The target is ferredoxin from Methanocaldococcus.

Target sequence: MSEDLPIIGKDALGRVIKDWSKKPWWGIDRKKIEWYPKINYDKCIGCGLCFITCANRVVFDWDKEKKKPVVARPYNCVVACTTCKKLCPVDALEFPDKEYMQKIIKENKLLAKAKEILKNHNLI

Starting binder: DEEIMDLADMMAELLYAMAIAKGEEPEEVQDFVDEIRDALRRGGYEEALERFRRAAREALDELE

Folding the sequences together gives this model.
Amino acid sequence: MSEDLPIIGKDALGRVIKDWSKKPWWGIDRKKIEWYPKINYDKCIGCGLCFITCANRVVFDWDKEKKKPVVARPYNCVVACTTCKKLCPVDALEFPDKEYMQKIIKENKLLAKAKEILKNHNLI
Amino acid sequence: DEEIMDLADMMAELLYAMAIAKGEEPEEVQDFVDEIRDALRRGGYEEALERFRRAAREALDELE
């Protein structure tokens, strides 16, 4: 799954950065799905939790001068993931509303695809 | 390793899709998704699979 994605660098913590935008989401071009965090810098206190916690996808870089995170790789974000938002002590991270994702799931019949995957792996 | 995180991503994506189909916000399942990820990081593959299978079954039953 991820093993063939191009490596595009390492971040300040030494974490390997892959280009996850090259992996389709449910067969859909990842760049057609605008699910990624946006930072409200009026609220952000620069605690670094979002930068640290997003260790596999490495969505964030760290701006050493401003001591704040930057959304450097928005399309590396796991679609619908909100871990960084949950951990943010000041709720500075914003994502699209659920209606955006509901439309995509319905139009592409993703529930039916999810059922097929679960059945094929003997998970239901 | 990479296989562990790929499995975690697949489970998360299935859980999000089912929750959103039920009309929930992704945040409503985020704690559970994070618990699955934590179990996988501890090497608890059987624990993670069992918890995932139960949650997936319950979600699909609610959608029918």

All structures and binding effects described here were predicted by computation, and none was measured in a laboratory.

The first variant, G23N+E24D, reduced predicted binding. Both positions lie in the loop after the binder's first helix, where the backbone of Gly23 hydrogen-bonded to target Lys98. Asn23 kept that bond and added hydrogen bonds to target Lys98 and Gln102, while residue 24 only grazed the lysine in either form. Binder Glu27 lost its contact with target Lys85, but the contacts do not clearly explain the result. Glycine's backbone freedom may suit this turn. The starting design remained the baseline.

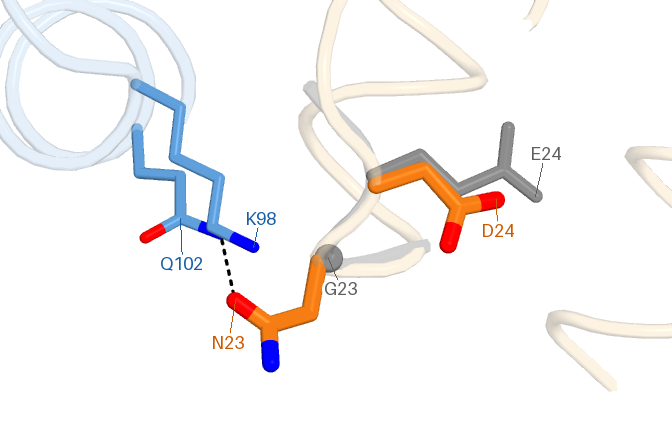
G23N+E24D beside target Lys98 and Gln102, with old side chains in gray, new ones in orange and target residues in blue. The close-ups each come from a single predicted structure, whose polar contacts are dashed; only those that persist from model to model count as bonds in the text.

With D9E+F52S, predicted binding was greatly reduced. In the baseline, Asp9 on the first helix formed a salt bridge with target Arg57, and Phe52 on the third helix rested against target Leu118 and Leu123. The variant could not be placed reliably on the target, so its contacts are unknown. Trading an aromatic ring for a small polar group beside leucines is a plausible cost, although the longer acid at position 9 may also have mattered.

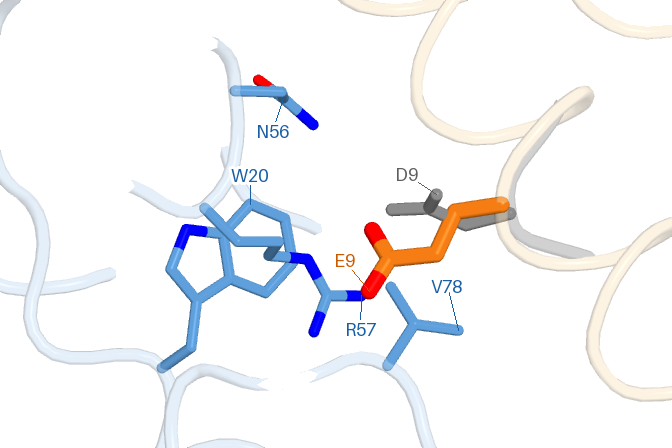
D9E laid onto the earlier design's pose, near target Trp20, Asn56, Arg57 and Val78.

L14F improved predicted binding and became the baseline. Leu14, midway along the first helix, sat against a hydrophobic patch formed by target Trp26, Ala114 and Leu118. Phenylalanine kept the same partners, and its larger, flat ring probably filled the patch more completely. Elsewhere, binder Leu7 reached target Leu123 and binder Met10 met target Leu118 and His121, while the third helix gave up contacts with target Leu111 and Ile124.

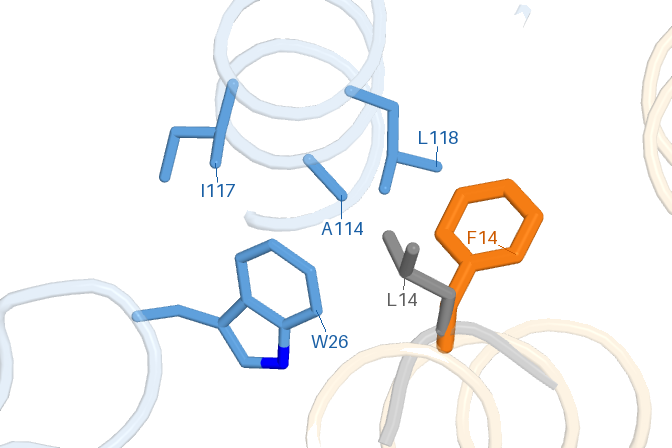
L14F among target Trp26, Ala114, Ile117 and Leu118.

D6G was expected to reduce affinity and was not kept. Near the start of the first helix, Asp6 had touched target Met1 and Ser2, hydrogen-bonding to the serine's side chain and backbone. Glycine made no lasting contact. Losing those bonds is the likely cause, perhaps compounded by glycine's tendency to loosen a helix.

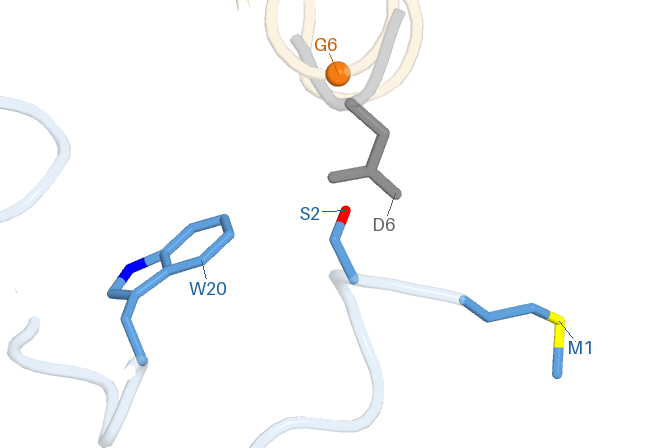
D6G with target Met1, Ser2 and Trp20.

The pair D1S+A17G improved predicted binding, and both substitutions were carried forward. The binder's first residue had no stable partner before or after. Ala17, in the first helix, had brushed target Ile105 and Leu111, and Gly17 lay just as lightly against target Trp25, Trp26 and Ile105. The gains came nearby: binder Phe14, Tyr16 and Met18 picked up target Ile117, Val78 and Trp26, respectively, though some contacts farther away lapsed. Removing a methyl group may have let the helix settle closer, but neither substitution was tested alone.

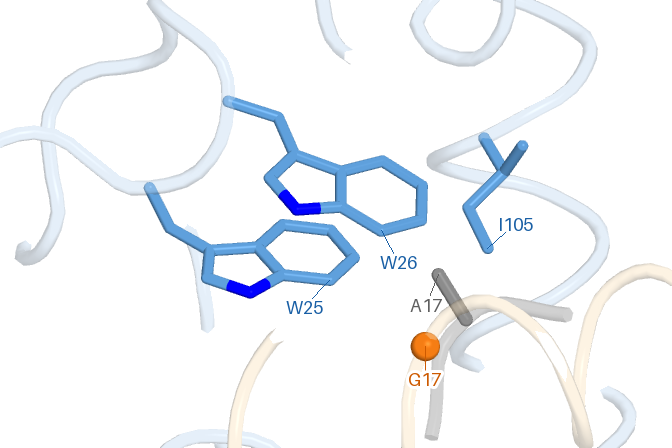
A17G facing target Trp25, Trp26 and Ile105.

R41E+L60F was expected to enhance affinity and became the next baseline. Position 41, on the second helix, made no steady contact with either charge. On the third helix, Leu60 had leaned only on target Lys115, whereas Phe60 also reached target Leu111, Ala114 and Ile124. Broader coverage of this mostly nonpolar surface is a reasonable explanation, though the charge reversal could also have helped at a distance against a lysine-rich target.

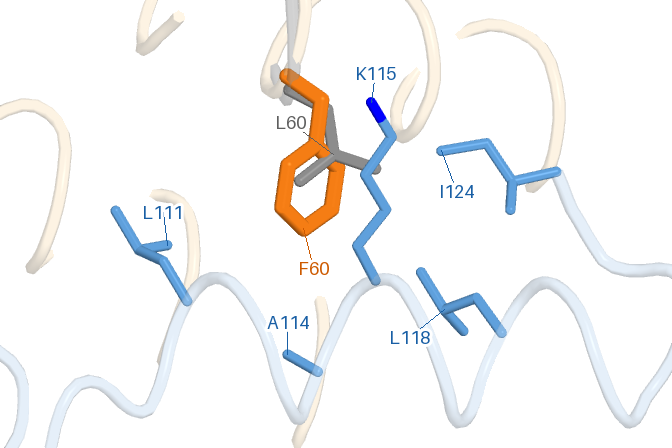
L60F with target Leu111, Ala114, Lys115, Leu118 and Ile124.

On its own, E13R sharply reduced predicted binding. Glu13 on the first helix had lain against target Trp25 and Val78 while forming a salt bridge with target Arg57. No dependable model of the new complex emerged, but arginine would presumably turn that attraction into repulsion and add bulk as well. The baseline kept its glutamate.

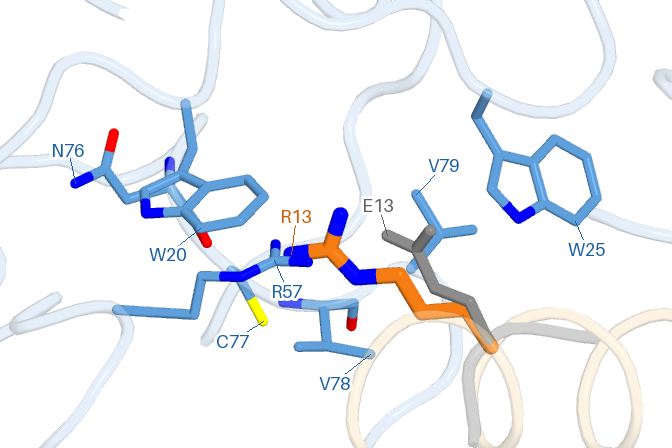
E13R superimposed on the earlier design's pose, with surrounding target residues including Trp25, Arg57, Val78 and Val79.

Predicted binding was also much reduced by E3R+F52L. Binder Glu3, early in the first helix, had only skimmed target Met1, while binder Phe52 covered target Leu118 and Leu123. The variant's position on the target was uncertain. Together with the earlier serine, this suggests that position 52 needs the ring's size or shape as well as its hydrophobicity, although a second substitution clouded both tests.

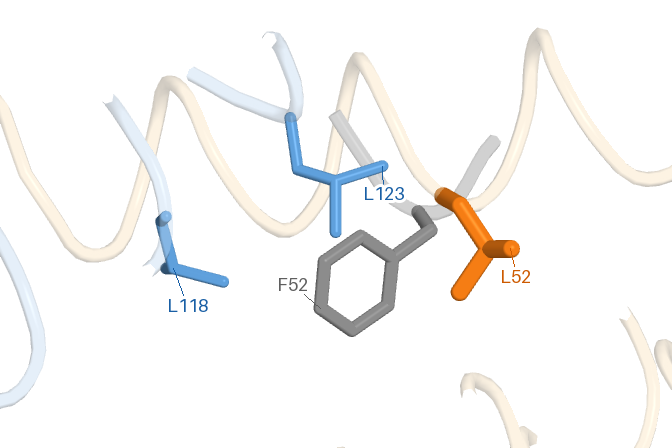
F52L laid onto the earlier design's pose, beside target Leu118 and Leu123.

D9S improved predicted binding and joined the baseline. Asp9 had made a hydrogen bond to target Asn56, a salt bridge to target Arg57 and a contact with target Val78. The smaller serine hydrogen-bonded to both the asparagine and the arginine. Nearby, binder Asp6 lost its bond to the backbone of target Ser2 but gained a salt bridge with target Lys18, and binder Met10 settled against target Trp20 and Lys23. A charge at position 9 was evidently dispensable, and a compact polar group may have let this stretch of helix seat better.

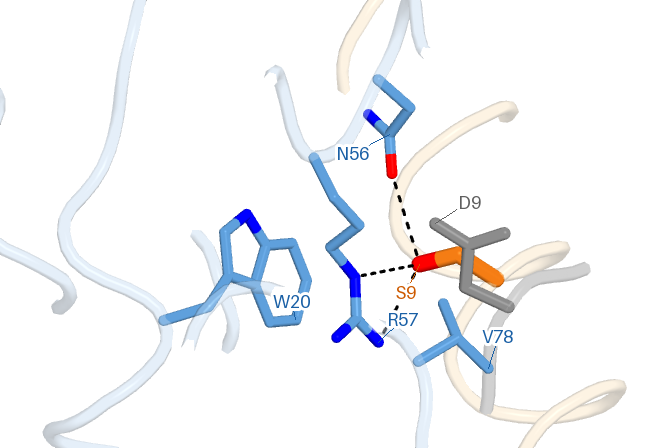
D9S near target Trp20, Asn56, Arg57 and Val78.

E2N+G17M was expected to reduce affinity substantially. At the start of the first helix, Glu2 had touched target Val16 and formed a salt bridge with target Lys18, but Asn2 met only target Glu3. Met17 pressed against target Trp25, Trp26, Ile105 and Leu110, while binder Asp6 lost its links to target Lys18, Trp20 and Asn56. Despite its added contacts, methionine may have wedged the helix out of position, an effect that cannot be separated from the lost charge at position 2.

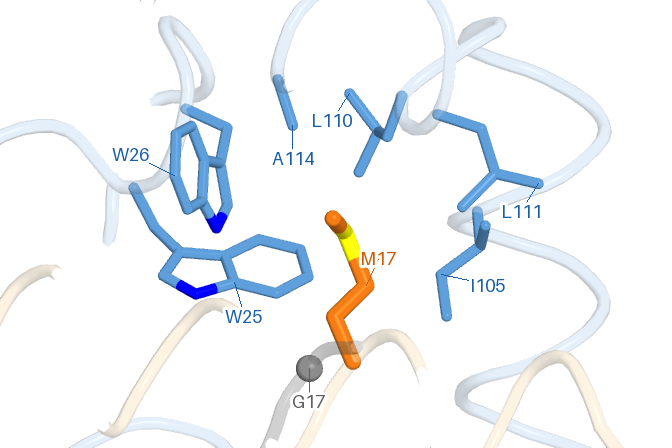
G17M among target Trp25, Trp26, Ile105, Leu110, Leu111 and Ala114.

The single substitution M18I greatly reduced predicted binding. Met18, in the first helix, had rested on target Trp26, and the variant yielded no trustworthy bound arrangement to compare. Both side chains are hydrophobic, but isoleucine branches next to the backbone and may be unable to follow the path that flexible methionine takes to the tryptophan.

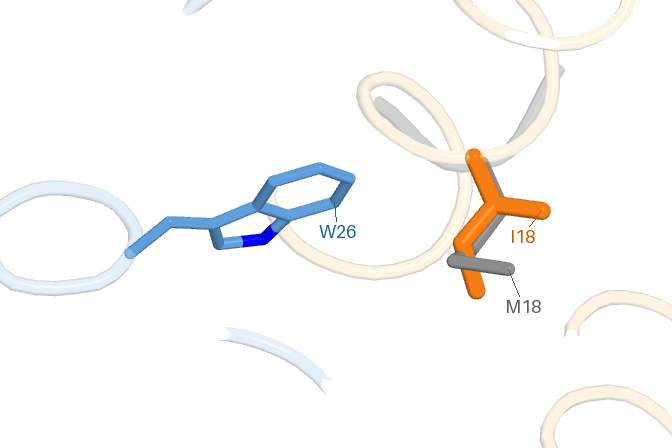
M18I overlaid on the earlier design's pose, next to target Trp26.

F14N+F60L brought a large reduction in predicted binding. Binder Phe14 had contacted target Trp26, Ala114 and Leu118, and binder Phe60 had covered target Leu111, Ala114, Lys115 and Leu118. With both rings gone, the binder had no well-defined placement. A polar amide at one position and a smaller side chain at the other probably left their shared hydrophobic surface poorly covered.

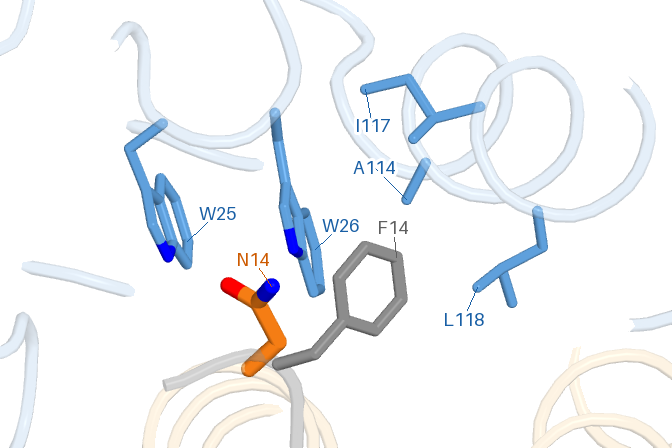
F14N laid onto the earlier design's pose, with target Trp25, Trp26, Ala114, Ile117 and Leu118.

With Q30D+R51M, predicted binding improved, and the baseline took on both substitutions. By this stage Gln30, on the second helix, made only glancing contact with target Thr83. Asp30 instead formed a salt bridge with target Lys86. Position 51, on the third helix, had no steady target partner as either residue. The new charge pair is the most visible explanation, but removing an arginine might also have favored the approach to a positively charged surface.

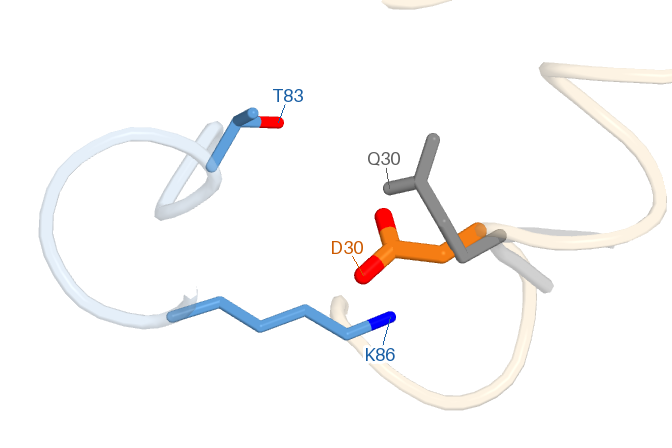
Q30D with target Thr83 and Lys86.

F14L+G17A, which restored two starting residues, was expected to reduce affinity by a wide margin. Leu14 still met target Trp26 and Ala114 but fell short of target Ile117 and Leu118, and Ala17 touched the target only lightly. Binder Met18 also lost target Trp26, and binder Ser9 and Glu13 lost their bonds to target Asn56 and Lys23, respectively. The result supports the idea that a large residue at 14 and a minimal one at 17 help seat the first helix.

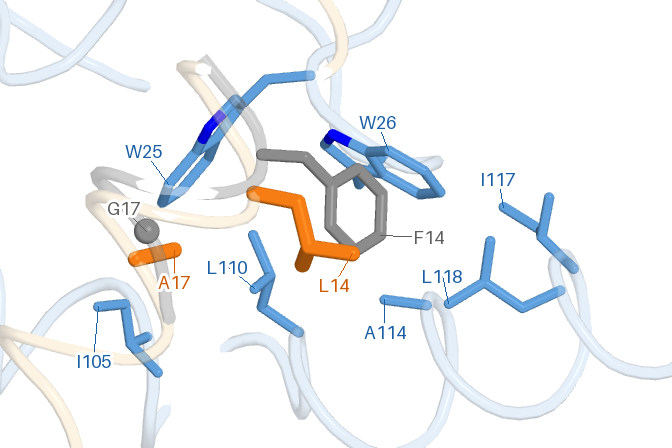
F14L+G17A with target residues including Trp25, Trp26, Ile105, Ala114, Ile117 and Leu118.

Predicted binding was strongly reduced for F14V+R57W. In the baseline, binder Phe14 lay against target Trp26, Ala114, Ile117 and Leu118, and the binder's own Arg57, on the third helix, touched target Ile124. The modelled complex was too uncertain to interpret. Valine is probably too short to fill the ring's place, although the bulky tryptophan may have carried its own cost.

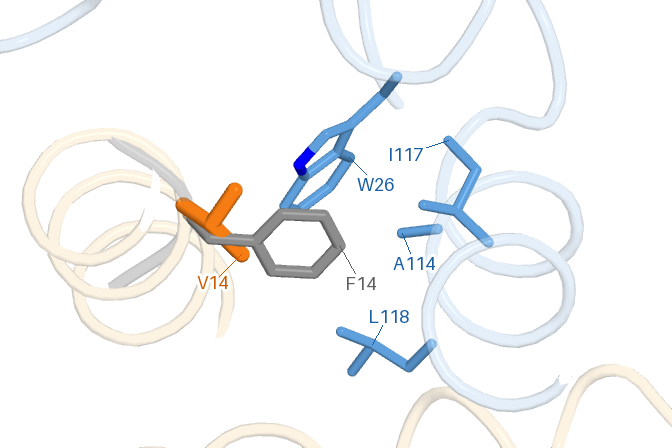
F14V superimposed on the earlier design's pose, among target Trp26, Ala114, Ile117 and Leu118.

I20K+E64W greatly reduced predicted binding too. Ile20, near the end of the first helix, had nestled against target Met101 and Gln102, with a backbone hydrogen bond to the latter. The binder's terminal Glu64 had formed a salt bridge with target Lys115. No reliable contacts could be assigned to the variant, but either putting a charge into a packing site or removing a charge pair could account for the loss.

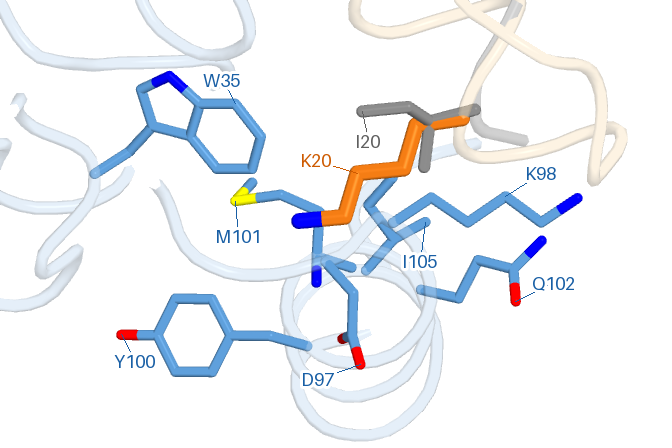
I20K overlaid on the earlier design's pose, with target residues including Lys98, Met101, Gln102 and Ile105.

E13D+F14Y was expected to reduce affinity considerably. Binder Glu13 had formed salt bridges with target Lys23 and Arg57 and a hydrogen bond to the backbone of target Val79. Aspartate, shorter by one carbon, retained only a contact with target Trp25. Tyr14 kept most of phenylalanine's partners but lost target Ile117. Position 13 therefore seems to need reach as well as charge, though tyrosine's hydroxyl may also have been unwelcome in a nonpolar site.

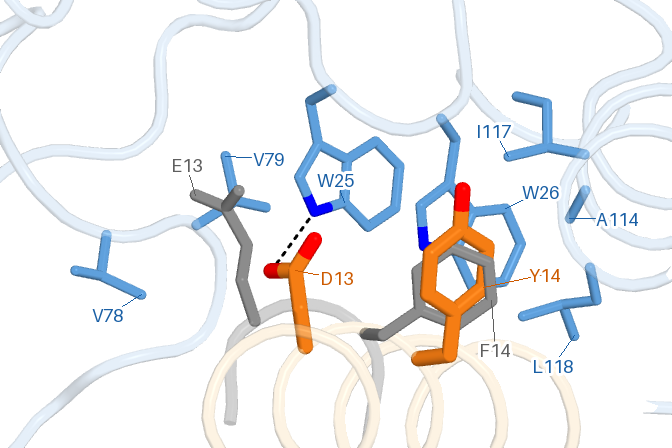
E13D+F14Y beside target Trp25, Trp26, Val78, Val79, Ala114, Ile117 and Leu118.

For P26I+R57Y, predicted binding was much reduced. Ile26, at the start of the second helix, touched target Ala80 as proline had, and binder Tyr57 kept arginine's contact with target Ile124. These local contacts do not explain the outcome. Farther away, binder Glu2, Met5 and Asp6 lost interactions with target Val16, Asn56 and Ser2, respectively, while other contacts appeared, so the binder may have shifted as a whole.

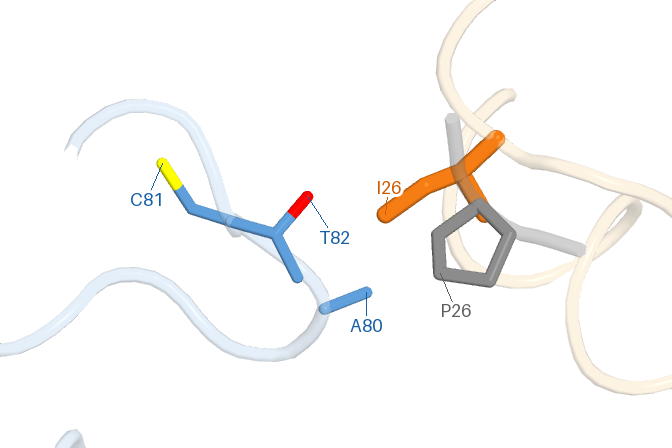
P26I near target Ala80, Cys81 and Thr82.

E27I sharply reduced predicted binding, leaving the baseline as it was. Glu27, on the second helix, had hydrogen-bonded to target Thr82, and the variant found no convincing placement. Isoleucine's side chain cannot make that bond, and the loss of an acid near the start of a helix may also have destabilized the binder.

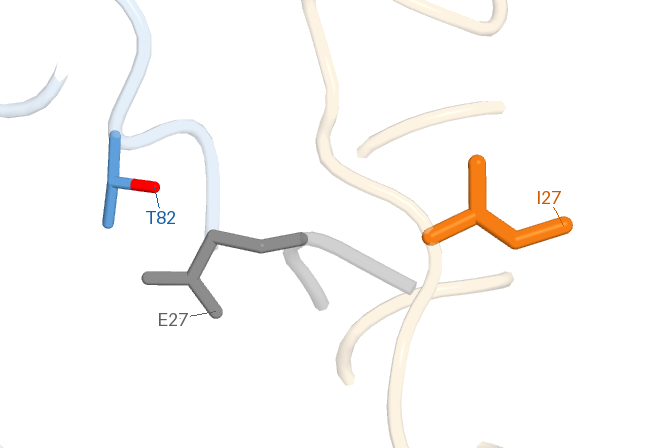
E27I laid onto the earlier design's pose, next to target Thr82.

The best design overall was the baseline reached with Q30D+R51M, which carried D1S+D9S+L14F+A17G+Q30D+R41E+R51M+L60F. Its predicted binding was greatly improved over the start, and its interface was modelled with confidence.

Final binder: SEEIMDLASMMAEFLYGMAIAKGEEPEEVDDFVDEIRDALERGGYEEALEMFRRAAREAFDELE

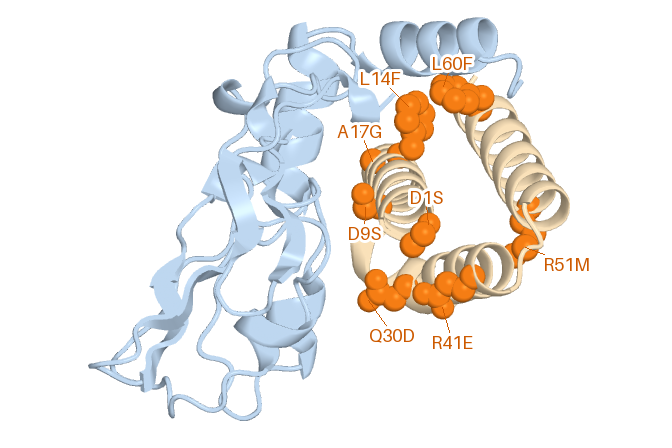
The whole final complex, with the target in pale blue, the binder in pale orange and side chains that differ from the start as orange spheres.

Against this target, the predictions favor a binder that covers the hydrophobic surface formed by target Trp26, Leu111, Ala114, Ile117, Leu118, Leu123 and Ile124. Phenylalanines at binder positions 14, 52 and 60 do that job, helped by a flexible methionine at 18. Glycine at 17 appears to let the first helix lie close, and isoleucine at 20 extends the packing to target Met101 and Gln102.

Around that core, they favor polar side chains of suitable length: glutamate at 13 to reach target Lys23 and Arg57, a small serine at 9 for target Asn56 and Arg57, aspartate at 6 for target Ser2 and Lys18, and glutamate at 27 for target Thr82. Acids at binder positions 2, 30 and 64 pair with target Lys18, Lys86 and Lys115, respectively. The evidence is most direct at positions 6, 9, 13, 14, 18 and 27, where substitutions were made singly.

The predictions argue against reversing the charge at 13, putting isoleucine at 18 or 27, or stripping the side chain from 6. Less directly, the paired variants warn against a shorter acid at 13, smaller or more polar replacements for the phenylalanines, bulk at 17, a charge at 20, and replacing binder Gly23 or Pro26, even when the new residue keeps or adds contacts.